# Reading a Binder's Interface on a Scallop Cupin Protein

The target is a cupin type-2 domain-containing protein from the scallop *Mizuhopecten yessoensis*. Cupins are known for their compact barrels of β-strands. The binder is a minibinder, a single small protein of 87 residues.

Target sequence: MSISRELKVEKWDEEVDGRLCEQSMERKLKLKGYSFTRYEFPPGMVFPDHSHNWTKKDSIVTGRFQFCMYGQTVTLEPGDMIDVPKKEVHNAAVKGSTPVVFYDATRT

Starting binder sequence: MREEKLRELQELMIFLQDPDEFERNPRRFKRELRRRLRRIFGREAEREFEEVMSSEPKDVSLRFDENEVELTIRFGDGSIRARLRLN

Backbone model:
């Protein structure tokens, strides 16, 4: 058996999710059963390779956030979400000159 | 050294994204957070943290200006604000 793991980026859909802002992101996360912490990362912030002991959902509201996992790299745009399984090594960086508003979410 | 402090900030921000530590062992989480704040920002940040005792972080903001880093952490029962010169 060979398992191909790929980054799956969920896009924000304003027809379903409403106008993107912090309030609507928090509402969507709450409706999906998540608790969350809000972060603001400055331009130039880098997260070297690391992992966590639980699965989380990462999402952003502003800025551009480069995310690398499974040897694959994507740049998250406002409204994007990605699931990060526990123990999976990943890295990330804030790109551009806009701070990233970032939500780190876990199911309660 | 600026680069050493930036690495410690990266590690702090990763630590803060690990809520299982708070839920599983809240006293150890608070002790470790206090230790990291003191190491990065000095005793003033540690003193502010002691005034915010029991809640998990809800909002964490890291901002750079030209020569300083400012960290704000809001808890359910209060907040801290710490500054570090990078020069």
């Amino acid at each position: 058996m060979s398992i191909s793991r790929e980054l799956k980026v969920e896009k924000w859909d304003e027809e379903v999710d409403g106008r993107l802002c912090e309030q609507s992101m928090e509402r969507k996360l709450k409706l999906k059963g998540y608790s969350f912490t809000r972060y603001e990362f400055p331009p130039g912030m880098v997260f070297p390779d690391h992992s966590h002991n639980w699965t989380k959902k990462d999402s952003i509201v502003t800025g551009r956030f480069q995310f690398c996992m499974y040897g694959q790299t994507v740049t998250l745009e406002p409204g994007d979400m990605i699931d990060v399984p526990k123990k999976e090594v990943h890295n990330a960086a804030v790109k551009g000159s806009t701070p990233v508003v970032f939500y780190d979410a876990t199911r309660t | 050294m600026r680069e050493e402090k930036l690495r410690e900030l990266q590690e702090l921000m990763i630590f803060l994204q690990d809520p299982d530590e708070f839920e599983r062992n809240p006293r150890r989480f608070k002790r470790e957070l206090r230790r990291r704040l003191r190491r990065i920002f000095g005793r003033e940040a540690e003193r502010e943290f002691e005034e915010v005792m029991s809640s998990e972080p809800k909002d964490v903001s890291l901002r750079f200006d030209e020569n300083e880093v400012e960290l704000t952490i809001r808890f359910g029962d209060g907040s801290i604000r710490a500054r570090l010169r990078l020069n």

No measured affinities support anything below: the structures and the outcomes alike are computed predictions.

How does the starting design sit? It uses two surfaces. The first is helix 1 of the binder. There Q10 lies against M45, V46 and P48 of the target and hydrogen-bonds to the backbone of V46. M13 fits among Y39, F41, M45 and F47, while I14 touches F47 and H50. Near the helix's end, L16 and Q17 both make backbone hydrogen bonds to Y39, and Q17 also hydrogen-bonds to K56. Just beyond, P19 and D20 rest on W54.

The second surface is strand 1 of the binder, which pairs with a target strand. K58, V60 and L62 form backbone-to-backbone hydrogen bonds with R38 and E40. The side chains add more: D59 forms a salt bridge with R38, R63 forms one with E40, V60 covers Y39, L62 covers P42 and M45, and F64 covers P42.

Each mutant below is compared with the baseline, meaning the best design so far. Try to guess each answer before reading on.

## 1. L9→E

What happens when L9, on the binder's helix 1, becomes glutamate? The mutant shows a large predicted loss, and the baseline stays as it is. In the baseline, L9 makes only a faint contact with the target's M45. The model cannot place E9 reliably, so its new contacts cannot be read. The mutation swaps a nonpolar side chain for a charged one, and that change probably suits this position poorly. With so little target contact to lose, the interface alone does not explain the size of the drop.

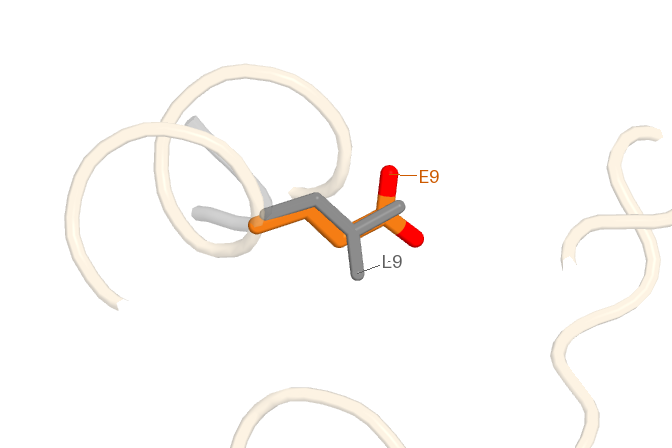
Close-up of L9→E on the binder, old side chain gray and new one orange, with no target residue close enough to be drawn in blue. Dashes in these pictures mark polar contacts in a single prediction; only those that persist from model to model count as bonds in the text.

## 2. L9→Q

Does a side chain that is polar but uncharged do any better at position 9? L9→Q is also predicted to bind much more weakly, so leucine stays. Q9 keeps the same slight touch on the target's M45 that L9 has, which means the visible contacts do not account for the result. Glutamine is close to leucine in size but polar, so the loss of nonpolar character is a reasonable suspect.

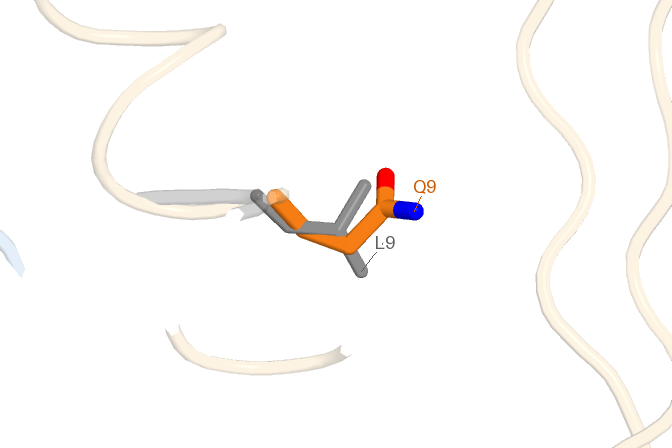
Close-up of L9→Q on the binder, with no target residue close enough to be drawn.

## 3. L9→Y

What if the replacement at position 9 is large and aromatic, as in L9→Y? Again there is a large predicted loss, and the baseline is unchanged. Y9 still only grazes M45 of the target. The differences appear at neighboring binder residues: M13 no longer rests on M45, and D20 no longer rests on W54. Tyrosine is bulkier than leucine and carries a polar hydroxyl, and either feature might disturb the surroundings. Glutamate, glutamine and tyrosine all bring polarity to this position, and all three fare badly.

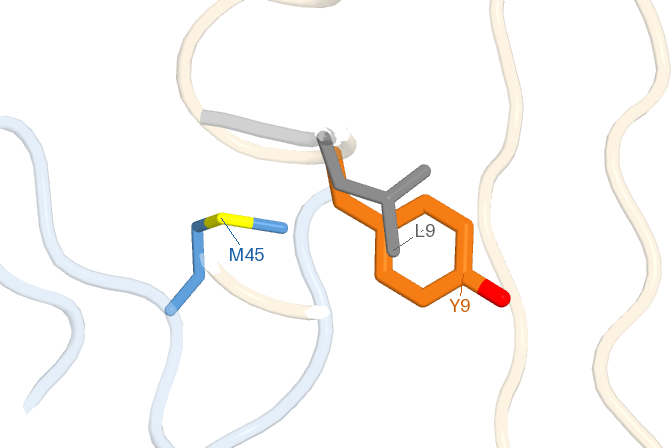
Close-up of L9→Y on the binder, with target residue M45 drawn.

## 4. I14→P

Can proline stand in for I14, in the middle of helix 1? I14→P is predicted to bind far more weakly than the baseline, which therefore keeps its isoleucine. I14 lies against the target's F47 and H50. P14 loses both and has only a marginal contact with H52. The damage extends along the helix, since Q10 lets go of P48 and M13 lets go of M45. Proline is a well-known helix breaker, so the likeliest reading is that the mutation disturbs the helix that carries these side chains.

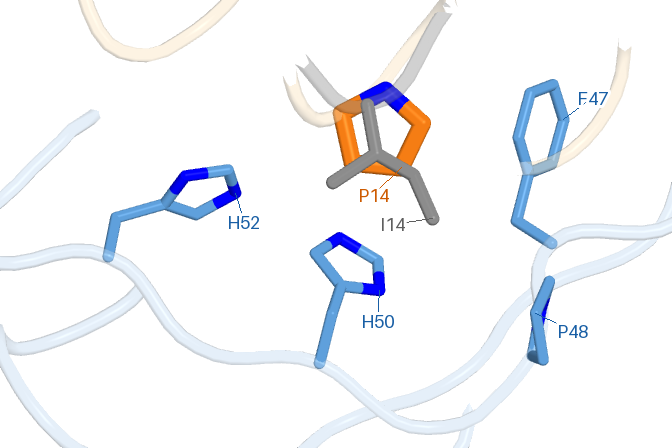
Close-up of I14→P on the binder, with target residues F47, P48, H50 and H52 drawn.

## 5. F49→V

What does F49→V do, on helix 4 of the binder? It gives a plain predicted gain, and the mutant becomes the new baseline. Neither F49 nor V49 has a lasting contact with the target, so the interface offers no direct explanation. Valine is smaller than phenylalanine and still nonpolar. The benefit may come from within the binder itself, but the contacts cannot confirm that. From here on, every mutant carries V49.

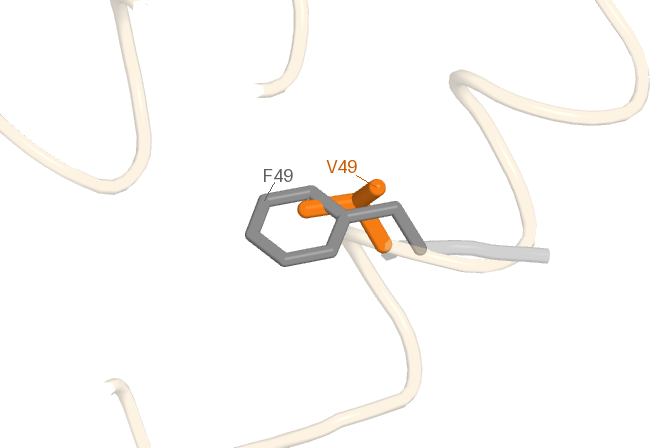
Close-up of F49→V on the binder, with no target residue close enough to be drawn.

## 6. R24→Q

How much does the charge at R24, on helix 2, matter? R24→Q comes out level with the baseline in the predictions, and the arginine is kept. R24 has only a weak contact with the target's W54, and Q24 has no steady contact at all. Removing the positive charge therefore gives up very little at the interface, which fits the flat result.

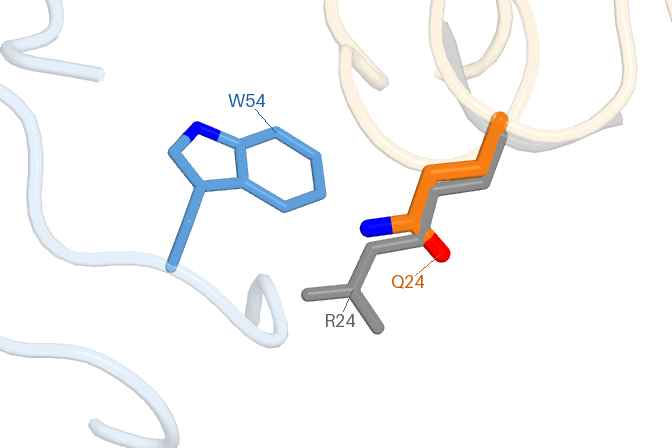
Close-up of R24→Q on the binder, with target residue W54 drawn.

## 7. L16→W

Is there room for a tryptophan at position 16, near the end of helix 1? The predicted loss for L16→W is large, and L16 stays in the baseline. In the baseline, the backbone of L16 hydrogen-bonds to the target's Y39. W16 has no dependable position in the model, so the fate of that bond is unknown. Tryptophan is much larger than leucine, and its bulk is a plausible cause of the trouble where the helix runs so close to Y39.

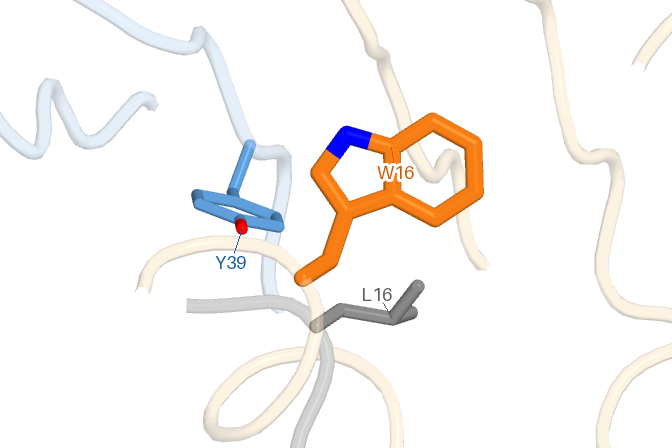
Close-up of L16→W on the binder, with target residue Y39 drawn.

## 8. M13→T

Can a short, partly polar side chain do the work of M13, on helix 1? No: M13→T is predicted to bind far more weakly, and the methionine remains. M13 is a hub, touching Y39, F41, M45 and F47 of the target. T13 keeps only F41. Nearby, Q10 also loses its contact with P48. Threonine is smaller and less nonpolar than methionine, so it probably cannot cover this greasy patch.

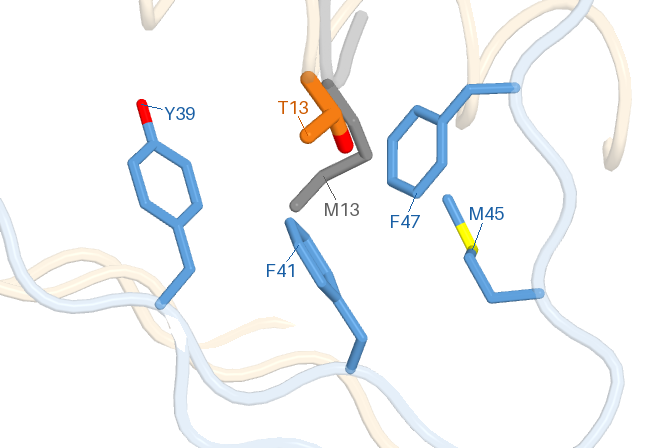
Close-up of M13→T on the binder, with target residues Y39, F41, M45 and F47 drawn.

## 9. V60→Y

What happens when V60, on strand 1, becomes tyrosine? The mutant suffers a large predicted loss, and the baseline keeps its valine. V60 sits at the heart of the strand pairing. Its backbone bonds with the backbones of R38 and E40 in the target, and its side chain covers Y39. Y60 cannot be placed with confidence, so whether those contacts survive is unclear. The new side chain is far larger than valine, and size is the simplest suspect.

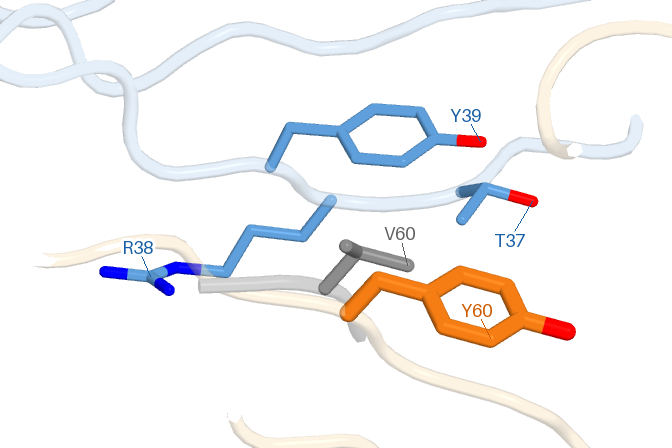
Close-up of V60→Y on the binder, with target residues T37, R38 and Y39 drawn.

## 10. V60→L

Would a smaller step up in size, V60→L, be accepted at the same place? This mutant too is predicted to bind much more weakly, and V60 stays. As with tyrosine, the modelled position of L60 is too uncertain for its contacts with R38, Y39 and E40 to be read. Leucine is as nonpolar as valine, so a lack of greasiness is not the problem. The extra bulk remains the likelier reason.

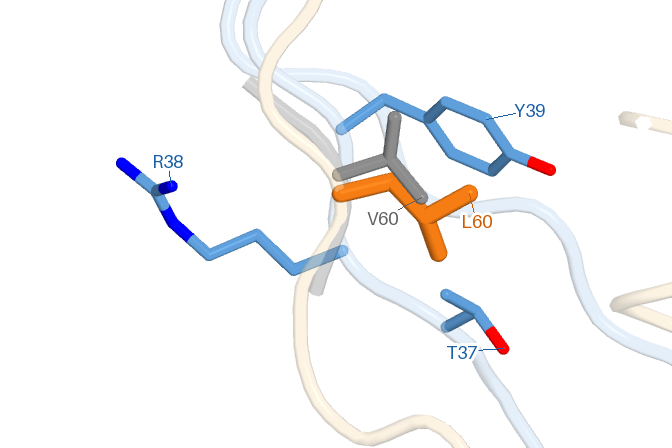
Close-up of V60→L on the binder, with target residues T37, R38 and Y39 drawn.

## 11. M13→F

If M13 needs a large nonpolar side chain, will phenylalanine serve? M13→F brings a predicted loss, clear but less severe than threonine's, and the methionine is retained. F13 touches the same four target residues as M13: Y39, F41, M45 and F47. The list of contacts therefore does not explain the decline. Phenylalanine is rigid where methionine is flexible, so it may fit the same patch less well.

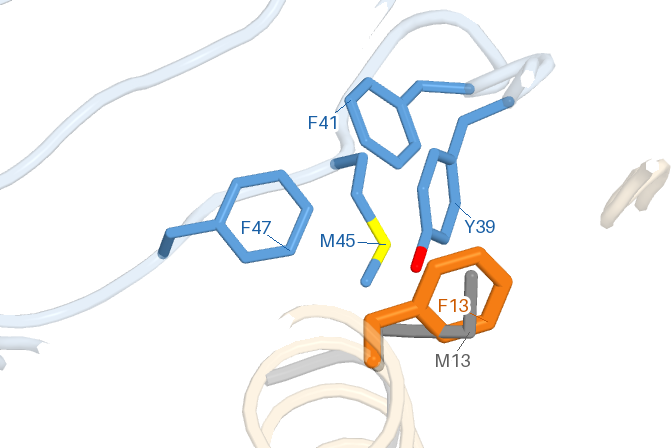
Close-up of M13→F on the binder, with target residues Y39, F41, M45 and F47 drawn.

## 12. F64→Q

Does F64, at the end of the strand 1 contacts, need to be aromatic? Apparently not by much: F64→Q is predicted to perform about as well as the baseline, which keeps F64. In the current baseline, F64 lies against P42 and M45 of the target. Q64 holds on to P42 but gives up M45. Glutamine is polar and not aromatic, yet the exchange costs nothing noticeable, so the M45 contact made from this position seems to add little.

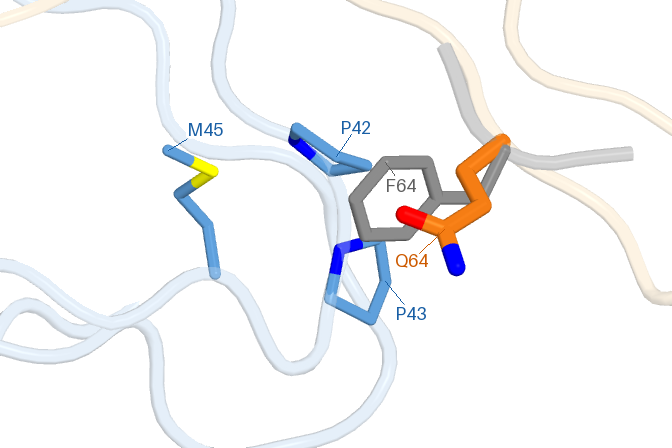
Close-up of F64→Q on the binder, with target residues P42, P43 and M45 drawn.

## 13. V60→I

What about the gentlest enlargement of V60, to isoleucine? V60→I still shows a predicted loss, though a milder one than tyrosine or leucine, and valine holds its place. This time the new residue is well placed. I60 keeps the backbone bonds with R38 and E40 and still covers Y39 of the target. No lost contact explains the drop. Isoleucine is only slightly larger than valine, so the result suggests a tight fit here, in line with the other two mutants.

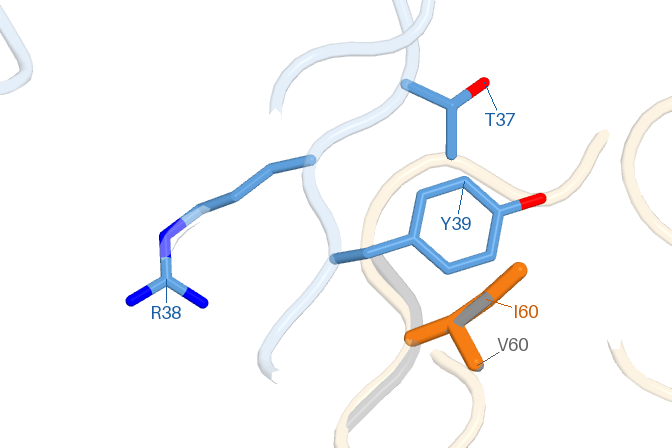
Close-up of V60→I on the binder, with target residues T37, R38 and Y39 drawn.

## 14. Q10→Y

Can tyrosine replace Q10, on helix 1? Q10→Y is predicted to bind far more weakly, and the glutamine stays. The side chain of Q10 hydrogen-bonds to the backbone of V46 in the target while also lying against M45 and P48. Y10 keeps P48 and picks up F47 and H50, but it loses both M45 and the hydrogen bond. More aromatic contact does not make up the difference, and the missing polar bond is a likely part of the cost.

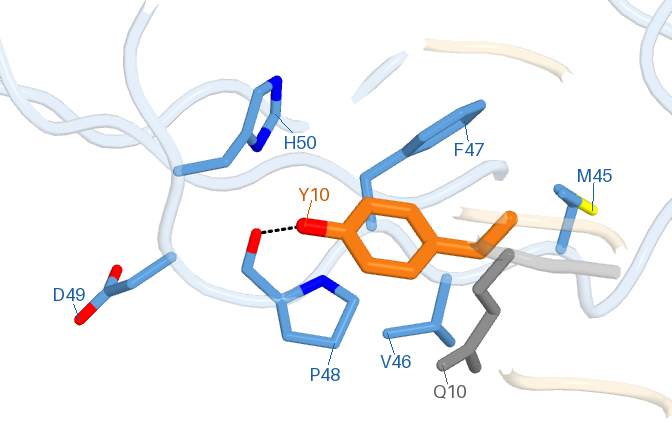
Close-up of Q10→Y on the binder, with target residues M45, V46, F47, P48, D49 and H50 drawn.

## 15. S61→I

What does a larger, nonpolar side chain do at S61, on strand 1? S61→I yields a predicted gain and becomes the new baseline, alongside V49. S61 has only a slight contact with the target's E40, whereas I61 lies firmly against it. Close by, R63 now forms a salt bridge with E40, and F64 reaches G44. One contact goes the other way, as M13 no longer rests on M45. Isoleucine offers more surface than serine, which probably helps it cover E40.

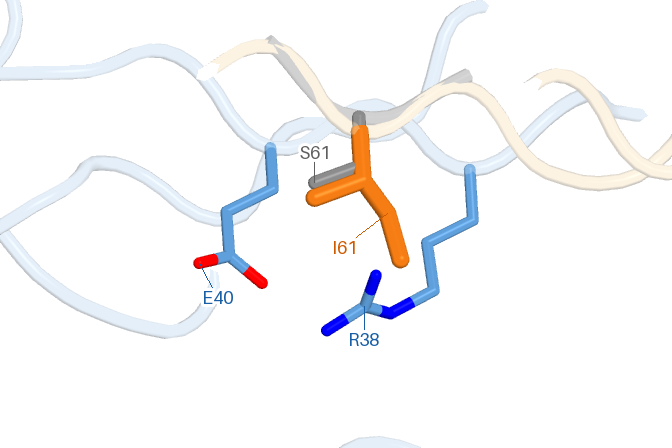
Close-up of S61→I on the binder, with target residues R38 and E40 drawn.

## 16. I61→V

Does position 61 need the whole of isoleucine, or is valine enough? I61→V is predicted to be on a par with the baseline, and I61 is kept. V61 still lies against the target's E40, just as I61 does. The two side chains are both nonpolar and similar in shape, so a near tie is unsurprising.

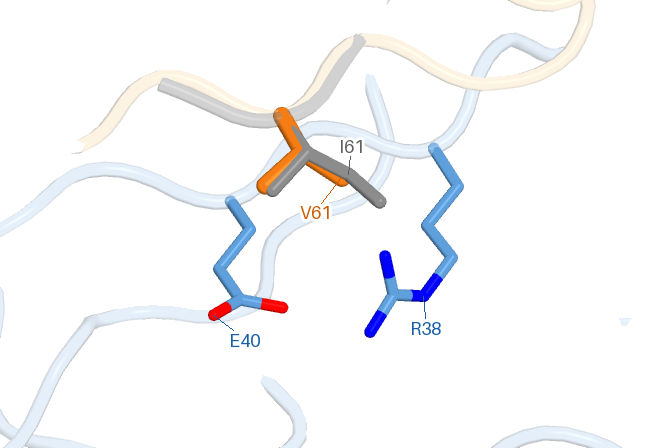
Close-up of I61→V on the binder, with target residues R38 and E40 drawn.

## 17. Q17→N

Asparagine has the same chemical group as glutamine on a shorter side chain, so can it replace Q17 at the end of helix 1? The answer is a large predicted loss, and Q17 remains. N17 keeps the backbone hydrogen bond to Y39 and the contacts with Y39 and D104 of the target, but the hydrogen bond to K56 disappears. Elsewhere the changes are mixed. M13 regains M45, P19 touches T106 and D20 hydrogen-bonds to W54, while D18 leaves W54 and F64 leaves G44. The shorter side chain probably cannot reach K56, and the new contacts do not compensate.

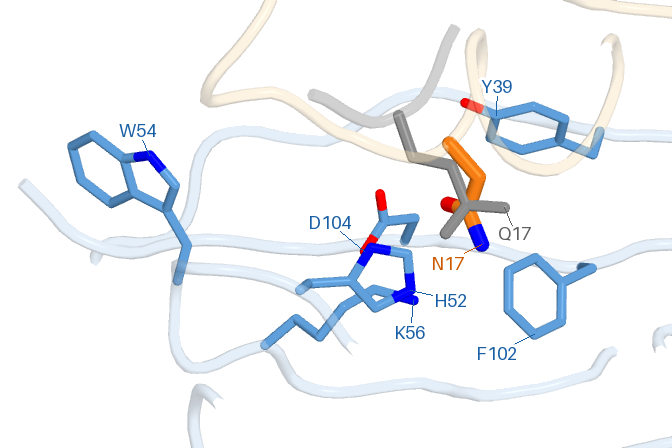
Close-up of Q17→N on the binder, with target residues Y39, H52, W54, K56, F102 and D104 drawn.

## 18. L62→Y

Can L62, on strand 1, be exchanged for tyrosine? L62→Y is predicted to bind much more weakly, so the baseline keeps its leucine. Y62 itself retains every listed contact: the backbone bonds with E40 and the packing on P42 and M45. The shifts occur around M45 of the target, where Q10 and F64 lose their hold while M13 gains one. Tyrosine's greater size may crowd its neighbors at this shared residue, though the contacts only hint at that.

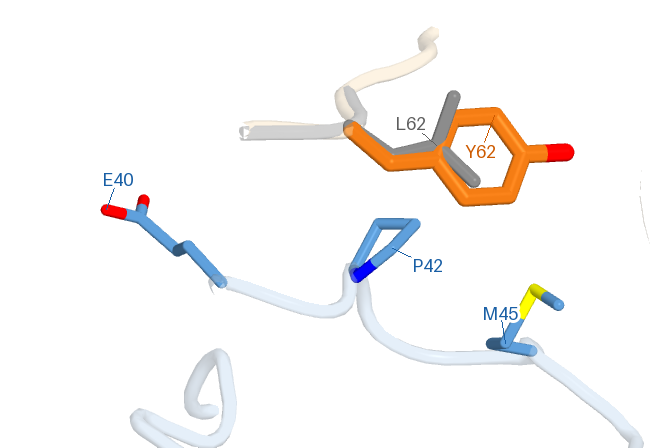
Close-up of L62→Y on the binder, with target residues E40, P42 and M45 drawn.

## The best design

The best design is the starting binder with two mutations, F49→V plus S61→I. Together they are predicted to bind far more tightly than the start.

Final binder sequence: MREEKLRELQELMIFLQDPDEFERNPRRFKRELRRRLRRIFGREAEREVEEVMSSEPKDVILRFDENEVELTIRFGDGSIRARLRLN

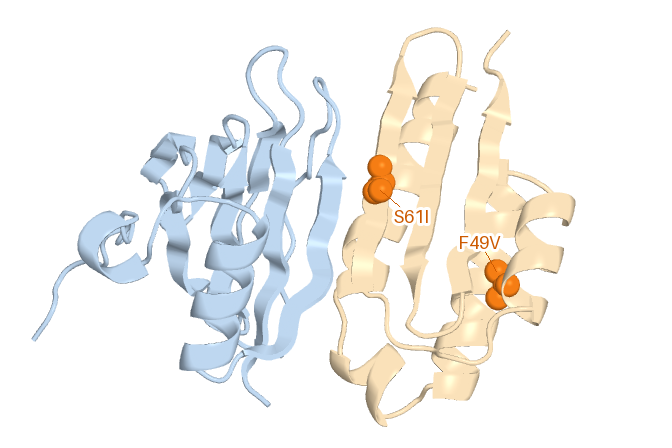
The whole final complex, target pale blue and binder pale orange, with the side chains that differ from the start shown as orange spheres.

## What this target wants from a binder

The predictions favor a binder that meets this target with a helix and a strand together.

On the helix, the greasy patch formed by Y39, F41, M45 and F47 favors a long, flexible, nonpolar side chain, and methionine at position 13 does better than threonine or phenylalanine. Position 10 favors glutamine, which can bond to the backbone of V46; tyrosine gives that up. Position 17 also favors glutamine, long enough to reach K56, where asparagine falls short. At 16, leucine is preferred to tryptophan. Position 14 favors isoleucine against F47 and H50, and proline is best avoided inside this helix. Position 9 favors leucine over glutamate, glutamine and tyrosine, although it barely meets the target.

On the strand, the backbone pairing with R38 and E40 is the common thread. Position 60, over Y39, favors valine, and every larger side chain tried there loses ground. Position 62 favors leucine over tyrosine. Position 61 favors a branched nonpolar side chain against E40, with isoleucine and valine about equal. The salt bridges from D59 to R38 and from R63 to E40 look sensible for their charges, but no mutation tests them directly.

Some positions are forgiving. Glutamine does as well as arginine at 24 and as phenylalanine at 64. The gain from valine at 49, away from the interface, is a reminder that contacts do not tell the whole story.

The broad advice the predictions support is to match size closely where helix and strand meet the target, to keep the polar bonds to V46 and K56, and not to assume that a bigger or more aromatic side chain will help.